# Shaping a nanobody against baseplate assembly protein J

The starting design is a nanobody (VHH) modelled against a helix and neighboring strand of baseplate assembly protein J from Escherichia coli. Every structure and binding outcome here comes from computation rather than experiment.

Target sequence: MERVADYIAGHTDPITGLIVGQPDGVNVTVFAPESKPVNPRIYISPKTAELKQAITHAINTMFFNEVTPGGALAPSRIIRAVAGVTGLDDFEVRFPTEIQRSENTELLTPGTIEWL

Starting nanobody: QVQLVETGGGLVQPGGSLRLSCTASGFSIYQKNMNWVRQAPGKGLEWLSGIGPVEGTTYYADSVKGRFTISRDNAKNTLYLQMNSLQPDDTAVYFCAKGRRVGDISPGNLDFSIWGQGTQVTVSS

Co-folded model of the target and the binder:
Amino acid sequence: MERVADYIAGHTDPITGLIVGQPDGVNVTVFAPESKPVNPRIYISPKTAELKQAITHAINTMFFNEVTPGGALAPSRIIRAVAGVTGLDDFEVRFPTEIQRSENTELLTPGTIEWL
Amino acid sequence: QVQLVETGGGLVQPGGSLRLSCTASGFSIYQKNMNWVRQAPGKGLEWLSGIGPVEGTTYYADSVKGRFTISRDNAKNTLYLQMNSLQPDDTAVYFCAKGRRVGDISPGNLDFSIWGQGTQVTVSS
């Protein structure tokens, strides 16, 4: 969490006229992590627009609630999200099959789903 | 291409134990509801036990509750039925089966999309 904050603060020139909001601001600047998409490959039956939309929403919600920068994503989390959708006759998550990992500067994000 | 194969049947004395195995090919049992069903000689099909996808919630028919235990090994893609305190009326062909719908384990429901070939269990003194 350390900083590259110097880059920012250094040039408003706290110097002489560094006045505004002379609050004891924390010098920490959190950079937005670089997106690292995960693109699941998912078989479903029936293959309807309604189910695709419900599954996409469930996966997006799981990513939003459970994934953090530098975190990892087990395939079981995607499988659980899909299995919770009402109305499926069958499904199979074909990718990912292994834990997806990110560096501390990256965030795993929901990418494009390939419907099988 | 999808297949279920049961093994582990055989002859056992009353009061004995036996573990059945069911290996799946072509799909992941972790992602499906999986079931055990039996058919005694001259009788209809009897649902015994099921295990749900992911969390693996287990269900049992009253006739086997406390004596039979369903489990799975996801790494081996294999479903198990541990059978204890076996009695002669447990004699049957035992099948594993994949539920037709995701998350739909209803005790007594026999609507399965994939069946194994069955393995014979005989309990006799």
């Amino acid at each position: 969490m350390e900083r590259v904050a110097d880059y920012i603060a250094g040039h408003t020139d706290p110097i002489t006229g560094l006045i505004v909001g002379q609050p004891d601001g924390v010098n920490v600047t959190v950079f937005a992590p670089e997106s690292k998409p995960v693109n699941p490959r998912i078989y479903i039956s029936p293959k309807t627009a309604e189910l695709k939309q419900a599954i996409t929403h469930a996966i997006n919600t799981m990513f939003f609630n459970e994934v953090t920068p530098g975190g990892a994503l087990a395939p079981s989390r995607i499988i659980r999200a899909v299995a919770g959708v009402t109305g499926l006759d069958d499904f199979e998550v074909r990718f990912p099959t292994e834990i997806q990992r990110s560096e501390n500067t990256e965030l795993l994000t929901p990418g494009t789903i390939e419907w099988l | 291409q999808v297949q279920l194969v049961e093994t582990g049947g055989g002859l056992v004395q009353p009061g004995g134990s036996l573990r059945l195995s069911c290996t799946a090919s072509g799909f992941s049992i972790y992602q499906k509801n999986m079931n055990w069903v039996r058919q005694a000689p001259g009788k209809g099909l009897e649902w015994l036990s099921g295990i749900g996808p992911v969390e693996g919630t287990t269900y049992y028919a009253d006739s086997v509750k406390g004596r039979f235990t369903i489990s799975r090994d996801n790494a081996k893609n294999t479903l198990y039925l541990q059978m204890n305190s076996l009695q002669p009326d447990d004699t049957a062909v035992y099948f594993c089966a994949k539920g037709r719908r995701v998350g739909d384990i209803s005790p007594g429901n026999l609507d399965f999309s994939i069946w194994g070939q069955g393995t014979q269990v005989t309990v006799s003194s």

Residues are numbered sequentially along each chain, not by an antibody scheme. The target's helix presents Ser76, Ile79, Arg80 and Ala83, and its strand presents Phe91 among the acidic Asp89, Asp90 and Glu92. Of the nanobody's binding loops, CDR1 spans helix and strand, CDR2 rests on the helix, and CDR3 meets the stretch from Leu88 to Phe91.

## 1. Tyr30→His

In the binder's CDR1, Tyr30 rests against target Ser76 and Ile79. Does Tyr30→His make this a better binder?

Prediction: No, a worse one. The candidate has no reliable pose, so its contacts are unknown. A smaller, more polar ring may cover Ile79 less well.

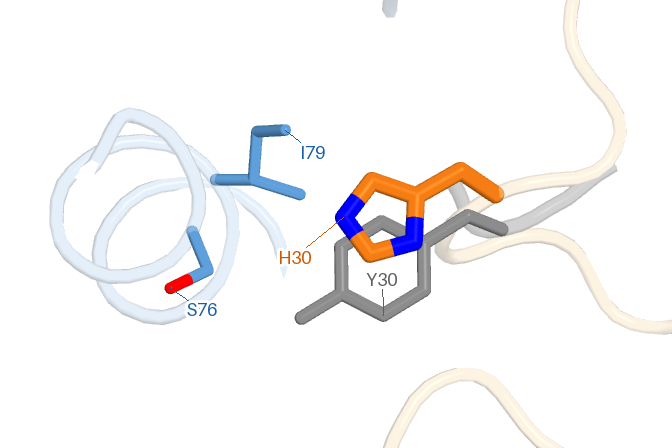
Tyr30→His, overlaid on the earlier pose near target Ser76 and Ile79, with the old side chain gray, the new one orange and target residues blue. Throughout, dashed lines are the polar contacts of just the one model drawn; the description keeps to bonds found in a majority of the models.

## 2. Gln31→Val

Gln31 in CDR1 lies against target Ile79, Phe91, Glu92 and Val93, hydrogen bonding to Glu92 and the Val93 backbone. Is binding tighter or looser after Gln31→Val?

Prediction: Looser. No dependable placement emerges. Valine's short, nonpolar side chain cannot make those hydrogen bonds, which probably contributes.

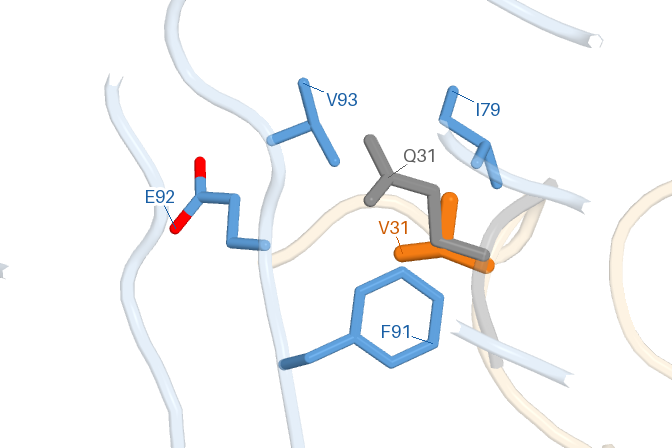
Gln31→Val beside target Ile79, Phe91, Glu92 and Val93.

## 3. Ser28→Thr

Ser28 in CDR1 hydrogen bonds through its backbone to target Glu92. In which direction does Ser28→Thr shift affinity?

Prediction: Neither; affinity is likely unchanged. Threonine keeps the backbone bond and adds a side-chain bond to Glu92, but binder Lys32 loses its salt bridge to target Asp90. The effects may cancel, and serine stays.

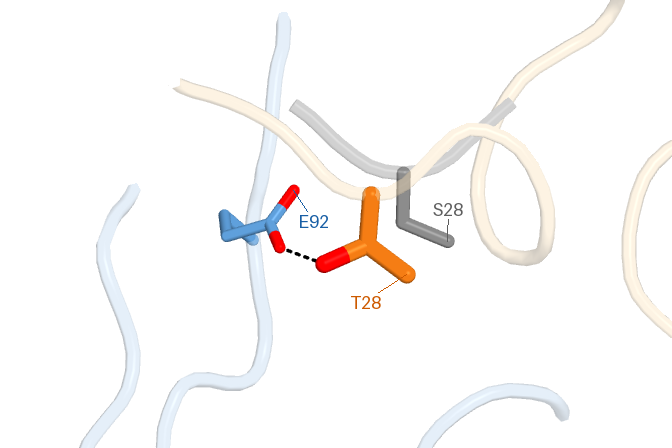
Ser28→Thr beside target Glu92.

## 4. Ser28→Tyr

Ser28→Tyr puts a large ring on the same backbone, next to target Glu92. Which binds more strongly, this candidate or the best design so far?

Prediction: Neither; they look equivalent. Tyrosine retains the backbone bond and leans on Glu92. That gain may be offset as binder Tyr30, Lys32 and Val54 lose contact with target Ser76, Asp90 and Arg80, respectively.

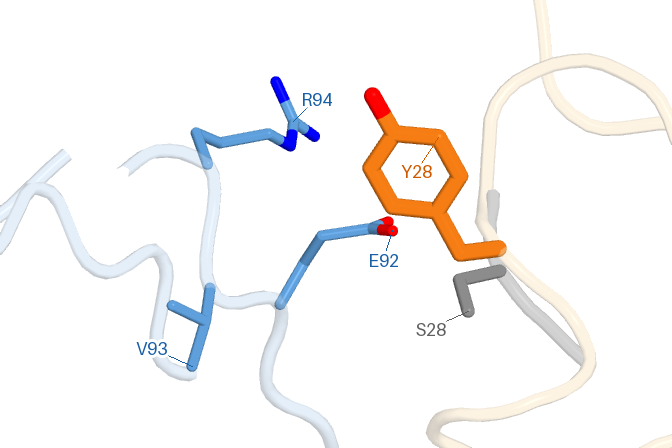
Ser28→Tyr with target Glu92, Val93 and Arg94.

## 5. Lys98→Arg

Lys98 in CDR3 forms a salt bridge with target Asp90. Is affinity lower or higher after Lys98→Arg?

Prediction: Lower. The candidate cannot be placed with confidence. Since the positive charge is preserved, arginine's broader tip may be a poor fit here.

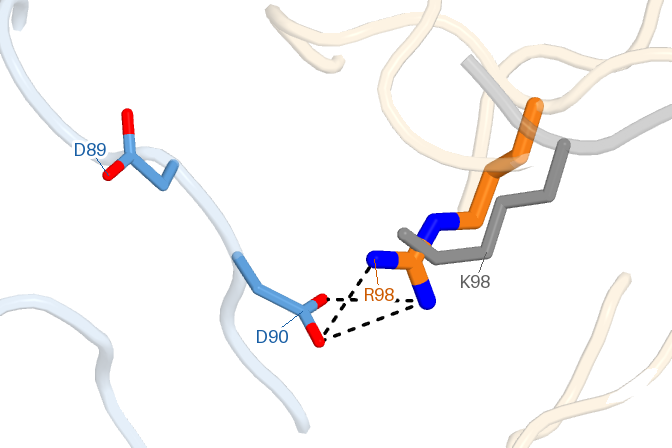
Lys98→Arg near target Asp89 and Asp90.

## 6. Arg101→Asn

Arg101 in CDR3 pairs its charge with target Asp89. Does Arg101→Asn improve the binder?

Prediction: No, it is about the same. Asparagine only grazes target Gly87 and Leu88. Binder Tyr30 also leaves target Ser76, Lys32 loses its bridge to Asp90, and Val102 loses its backbone bond to Asp89. The contacts do not explain why these losses cost so little.

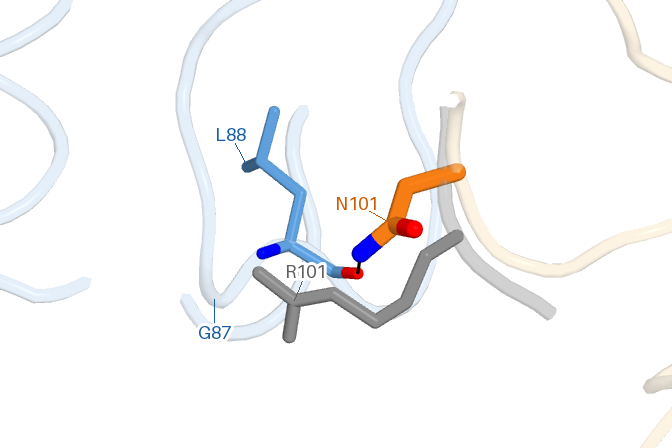
Arg101→Asn near target Gly87 and Leu88, with the earlier binder overlaid on the new pose.

## 7. Ser28→Gly

Ser28→Gly removes the side chain from the binder residue whose backbone bonds to target Glu92. Tighter or looser binding?

Prediction: Looser. The pose is too uncertain to read contacts from. Glycine's flexibility may unsettle a loop shape that serine, threonine and tyrosine all support. The starting design remains the best design so far.

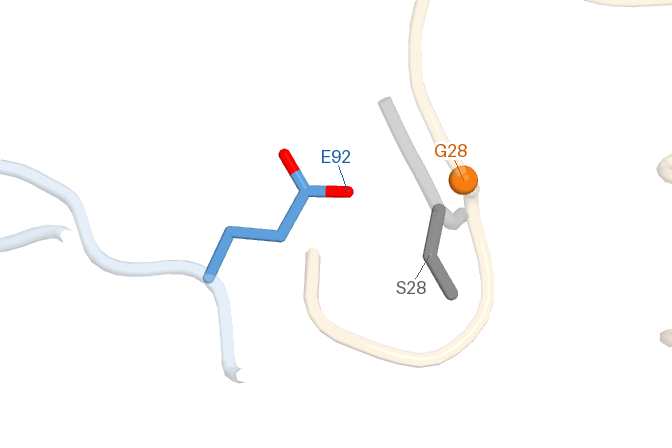
Ser28→Gly next to target Glu92.

## 8. Pro53→Leu

Pro53 in CDR2 makes no lasting contact with the target. Which way does Pro53→Leu move affinity?

Prediction: Upward; affinity likely rises, and the change is carried forward. Leucine reaches Ala83 on the target helix. Binder Tyr30 and Gln31 lose contact with target Ser76 and Phe91, respectively, and binder Val102 loses its backbone bond to Asp89. Added nonpolar contact, or release from proline's backbone constraint, may outweigh those losses.

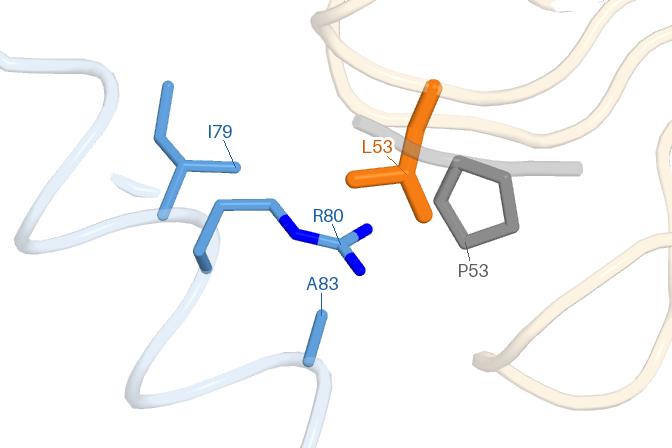
Pro53→Leu with target Ile79, Arg80 and Ala83.

## 9. Ser28→Thr

In the binder carrying Leu53, Ser28 still bonds to target Glu92 through its backbone. Which binds more strongly, the Ser28→Thr candidate or the best design so far?

Prediction: The candidate appears stronger, and Thr28 is kept. Its hydroxyl again adds a hydrogen bond to Glu92, this time with no loss elsewhere. That may be why a previously neutral change now helps.

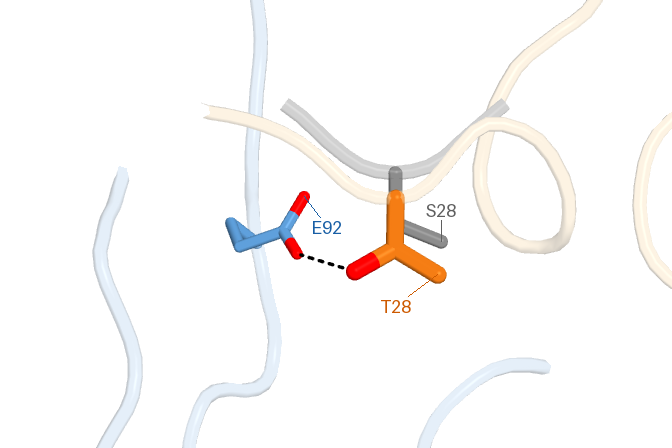
Ser28→Thr alongside target Glu92.

## 10. Gly99→Asp

Gly99 in CDR3 has no consistent partner on the target. Is affinity lower or higher after Gly99→Asp?

Prediction: Higher, so Asp99 joins Thr28 and Leu53. Aspartate has no steady partner either. However, binder Asp104 gains a salt bridge to target Arg80 and binder Val102 settles against Asp89, while Leu53 leaves target Ala83. The benefit is probably indirect, through a reshaped CDR3.

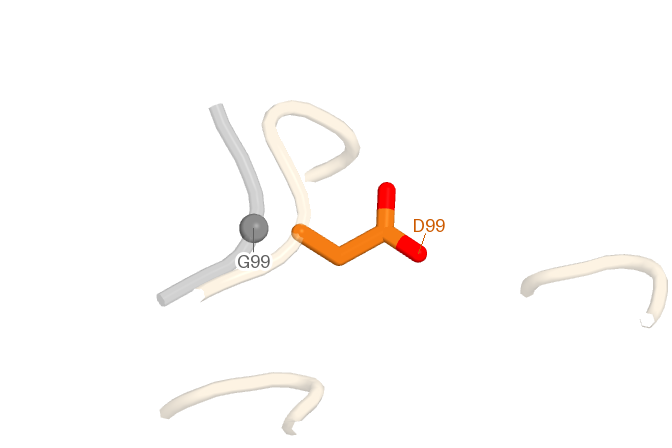
Gly99→Asp, with no target residue close enough to be drawn.

## 11. Thr28→Asn

Binder Thr28 hydrogen bonds to target Glu92 through both backbone and side chain. Does Thr28→Asn make a better binder?

Prediction: No, a worse one. Asparagine touches Glu92 but keeps only the backbone bond. Salt bridges from binder Lys32 to Glu92 and from binder Asp104 to Arg80 disappear, though Leu53 regains target Ala83. The amide seems less suited to this polar network than threonine's hydroxyl.

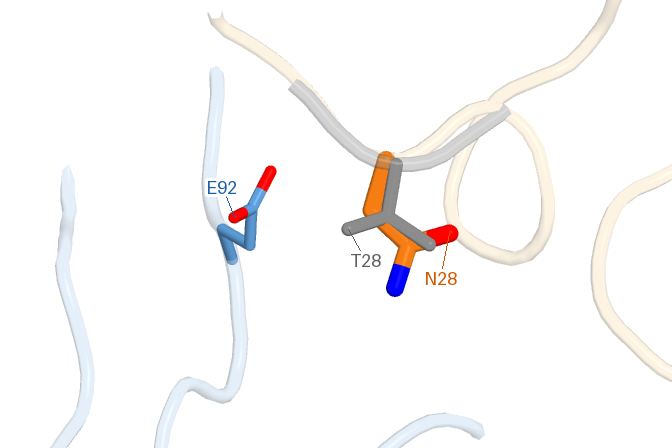
Thr28→Asn beside target Glu92.

## 12. Glu55→Ser

In the best design so far, Glu55 of CDR2 forms a salt bridge with target Arg80. Is binding tighter or looser after Glu55→Ser?

Prediction: Looser. Short, uncharged serine makes no stable contact, and binder Asp104 also loses its bridge to Arg80. Leu53 returns to target Ala83, which apparently cannot make up for the lost charge pairing.

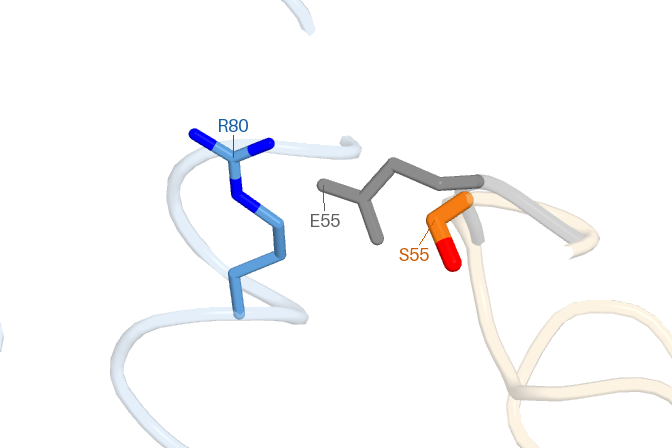
Glu55→Ser near target Arg80.

## 13. Gly103→Ser

Gly103 in CDR3 just brushes target Ala83. In which direction does Gly103→Ser shift affinity?

Prediction: Downward; affinity likely drops. Serine has no persistent contact, while binder Leu53 again meets Ala83. These contacts leave the drop unexplained, though the loop may need a bend that glycine adopts more easily.

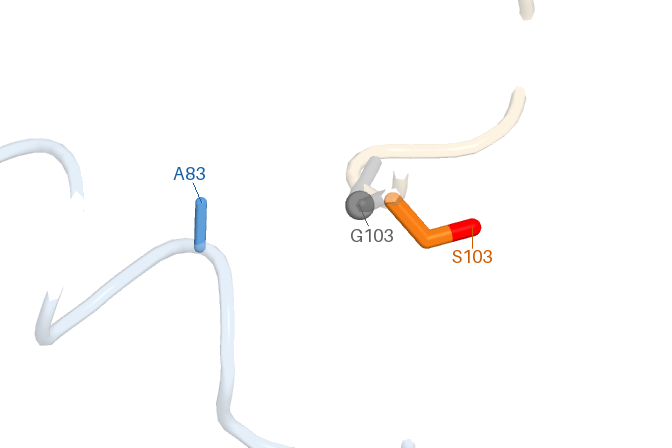
Gly103→Ser near target Ala83.

## 14. Tyr30→Arg

Binder Tyr30 now rests on target Ile79 alone. Which binds more strongly, the Tyr30→Arg candidate or the best design so far?

Prediction: The best design so far, by a wide margin. Arginine leaves Ile79 for a salt bridge with target Glu92, which loses its bond to the binder's Thr28 backbone and its bridge to Lys32. The new charge appears to compete with existing partners while giving up nonpolar contact.

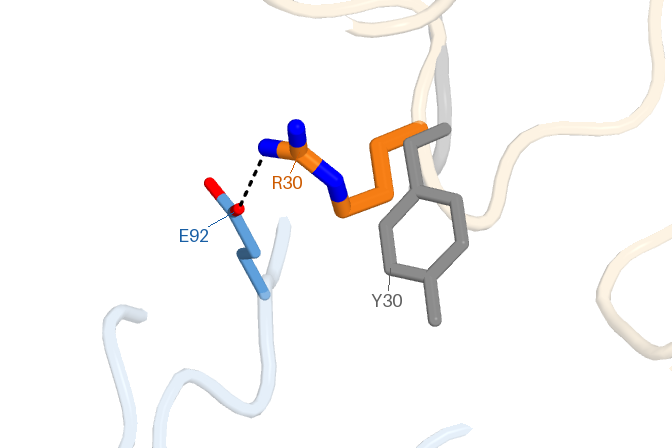
Tyr30→Arg near target Glu92, with the earlier binder superimposed on the new pose.

## 15. Tyr30→Lys

Tyr30→Lys replaces the binder's ring on target Ile79 with a flexible, positive side chain. Is affinity lower or higher afterward?

Prediction: Much lower. Lysine lies against target Glu92 in a salt bridge, and the pose shifts. Binder Thr28 moves its hydrogen bonds from Glu92 to Asp90, while binder Lys32 loses its Glu92 bridge and contacts Phe91. As with arginine, the likely cost is lost ring contact plus a disrupted network.

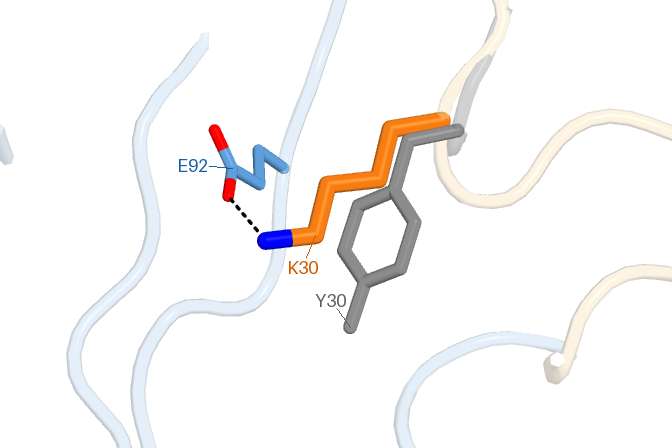
Tyr30→Lys near target Glu92, with the earlier binder overlaid on the new pose.

## The best design overall

The design from candidate 10 combines Ser28→Thr, Pro53→Leu and Gly99→Asp. It is predicted to bind far better than the starting design, and its interface is modelled with confidence.

Final sequence: QVQLVETGGGLVQPGGSLRLSCTASGFTIYQKNMNWVRQAPGKGLEWLSGIGLVEGTTYYADSVKGRFTISRDNAKNTLYLQMNSLQPDDTAVYFCAKDRRVGDISPGNLDFSIWGQGTQVTVSS

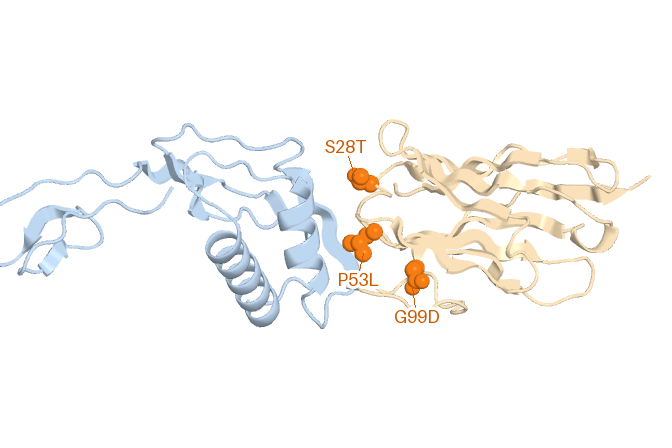
The whole final complex, with the target pale blue, the binder pale orange and the changed side chains Thr28, Leu53 and Asp99 as orange spheres.

## What this target wants from a binder

Along the target's acidic strand, the predictions favor precisely placed polar groups. Binder Thr28 offers a hydroxyl to Glu92, Gln31 an amide to the Val93 backbone, and Lys32 a positive charge to Asp90 and Glu92. On the helix, target Arg80 is served by the acidic side chains of binder Glu55 and Asp104.

The target's nonpolar surface is matched by aromatic and aliphatic side chains. In the final model, binder Tyr30 and Val54 cover Ile79, Leu53 sits against Phe91 rather than Ala83, and Val102 contacts Ala83, Leu88, Asp89 and Phe91. Binder Asp99 is favored too, apparently for its effect on CDR3.

The predictions argue against histidine or a positive residue at binder position 30, glycine or asparagine at 28, valine at 31, arginine at 98, and serine at 55 or 103. Even beside an acidic strand, they disfavor a new salt bridge that displaces existing partners and sacrifices nonpolar contact.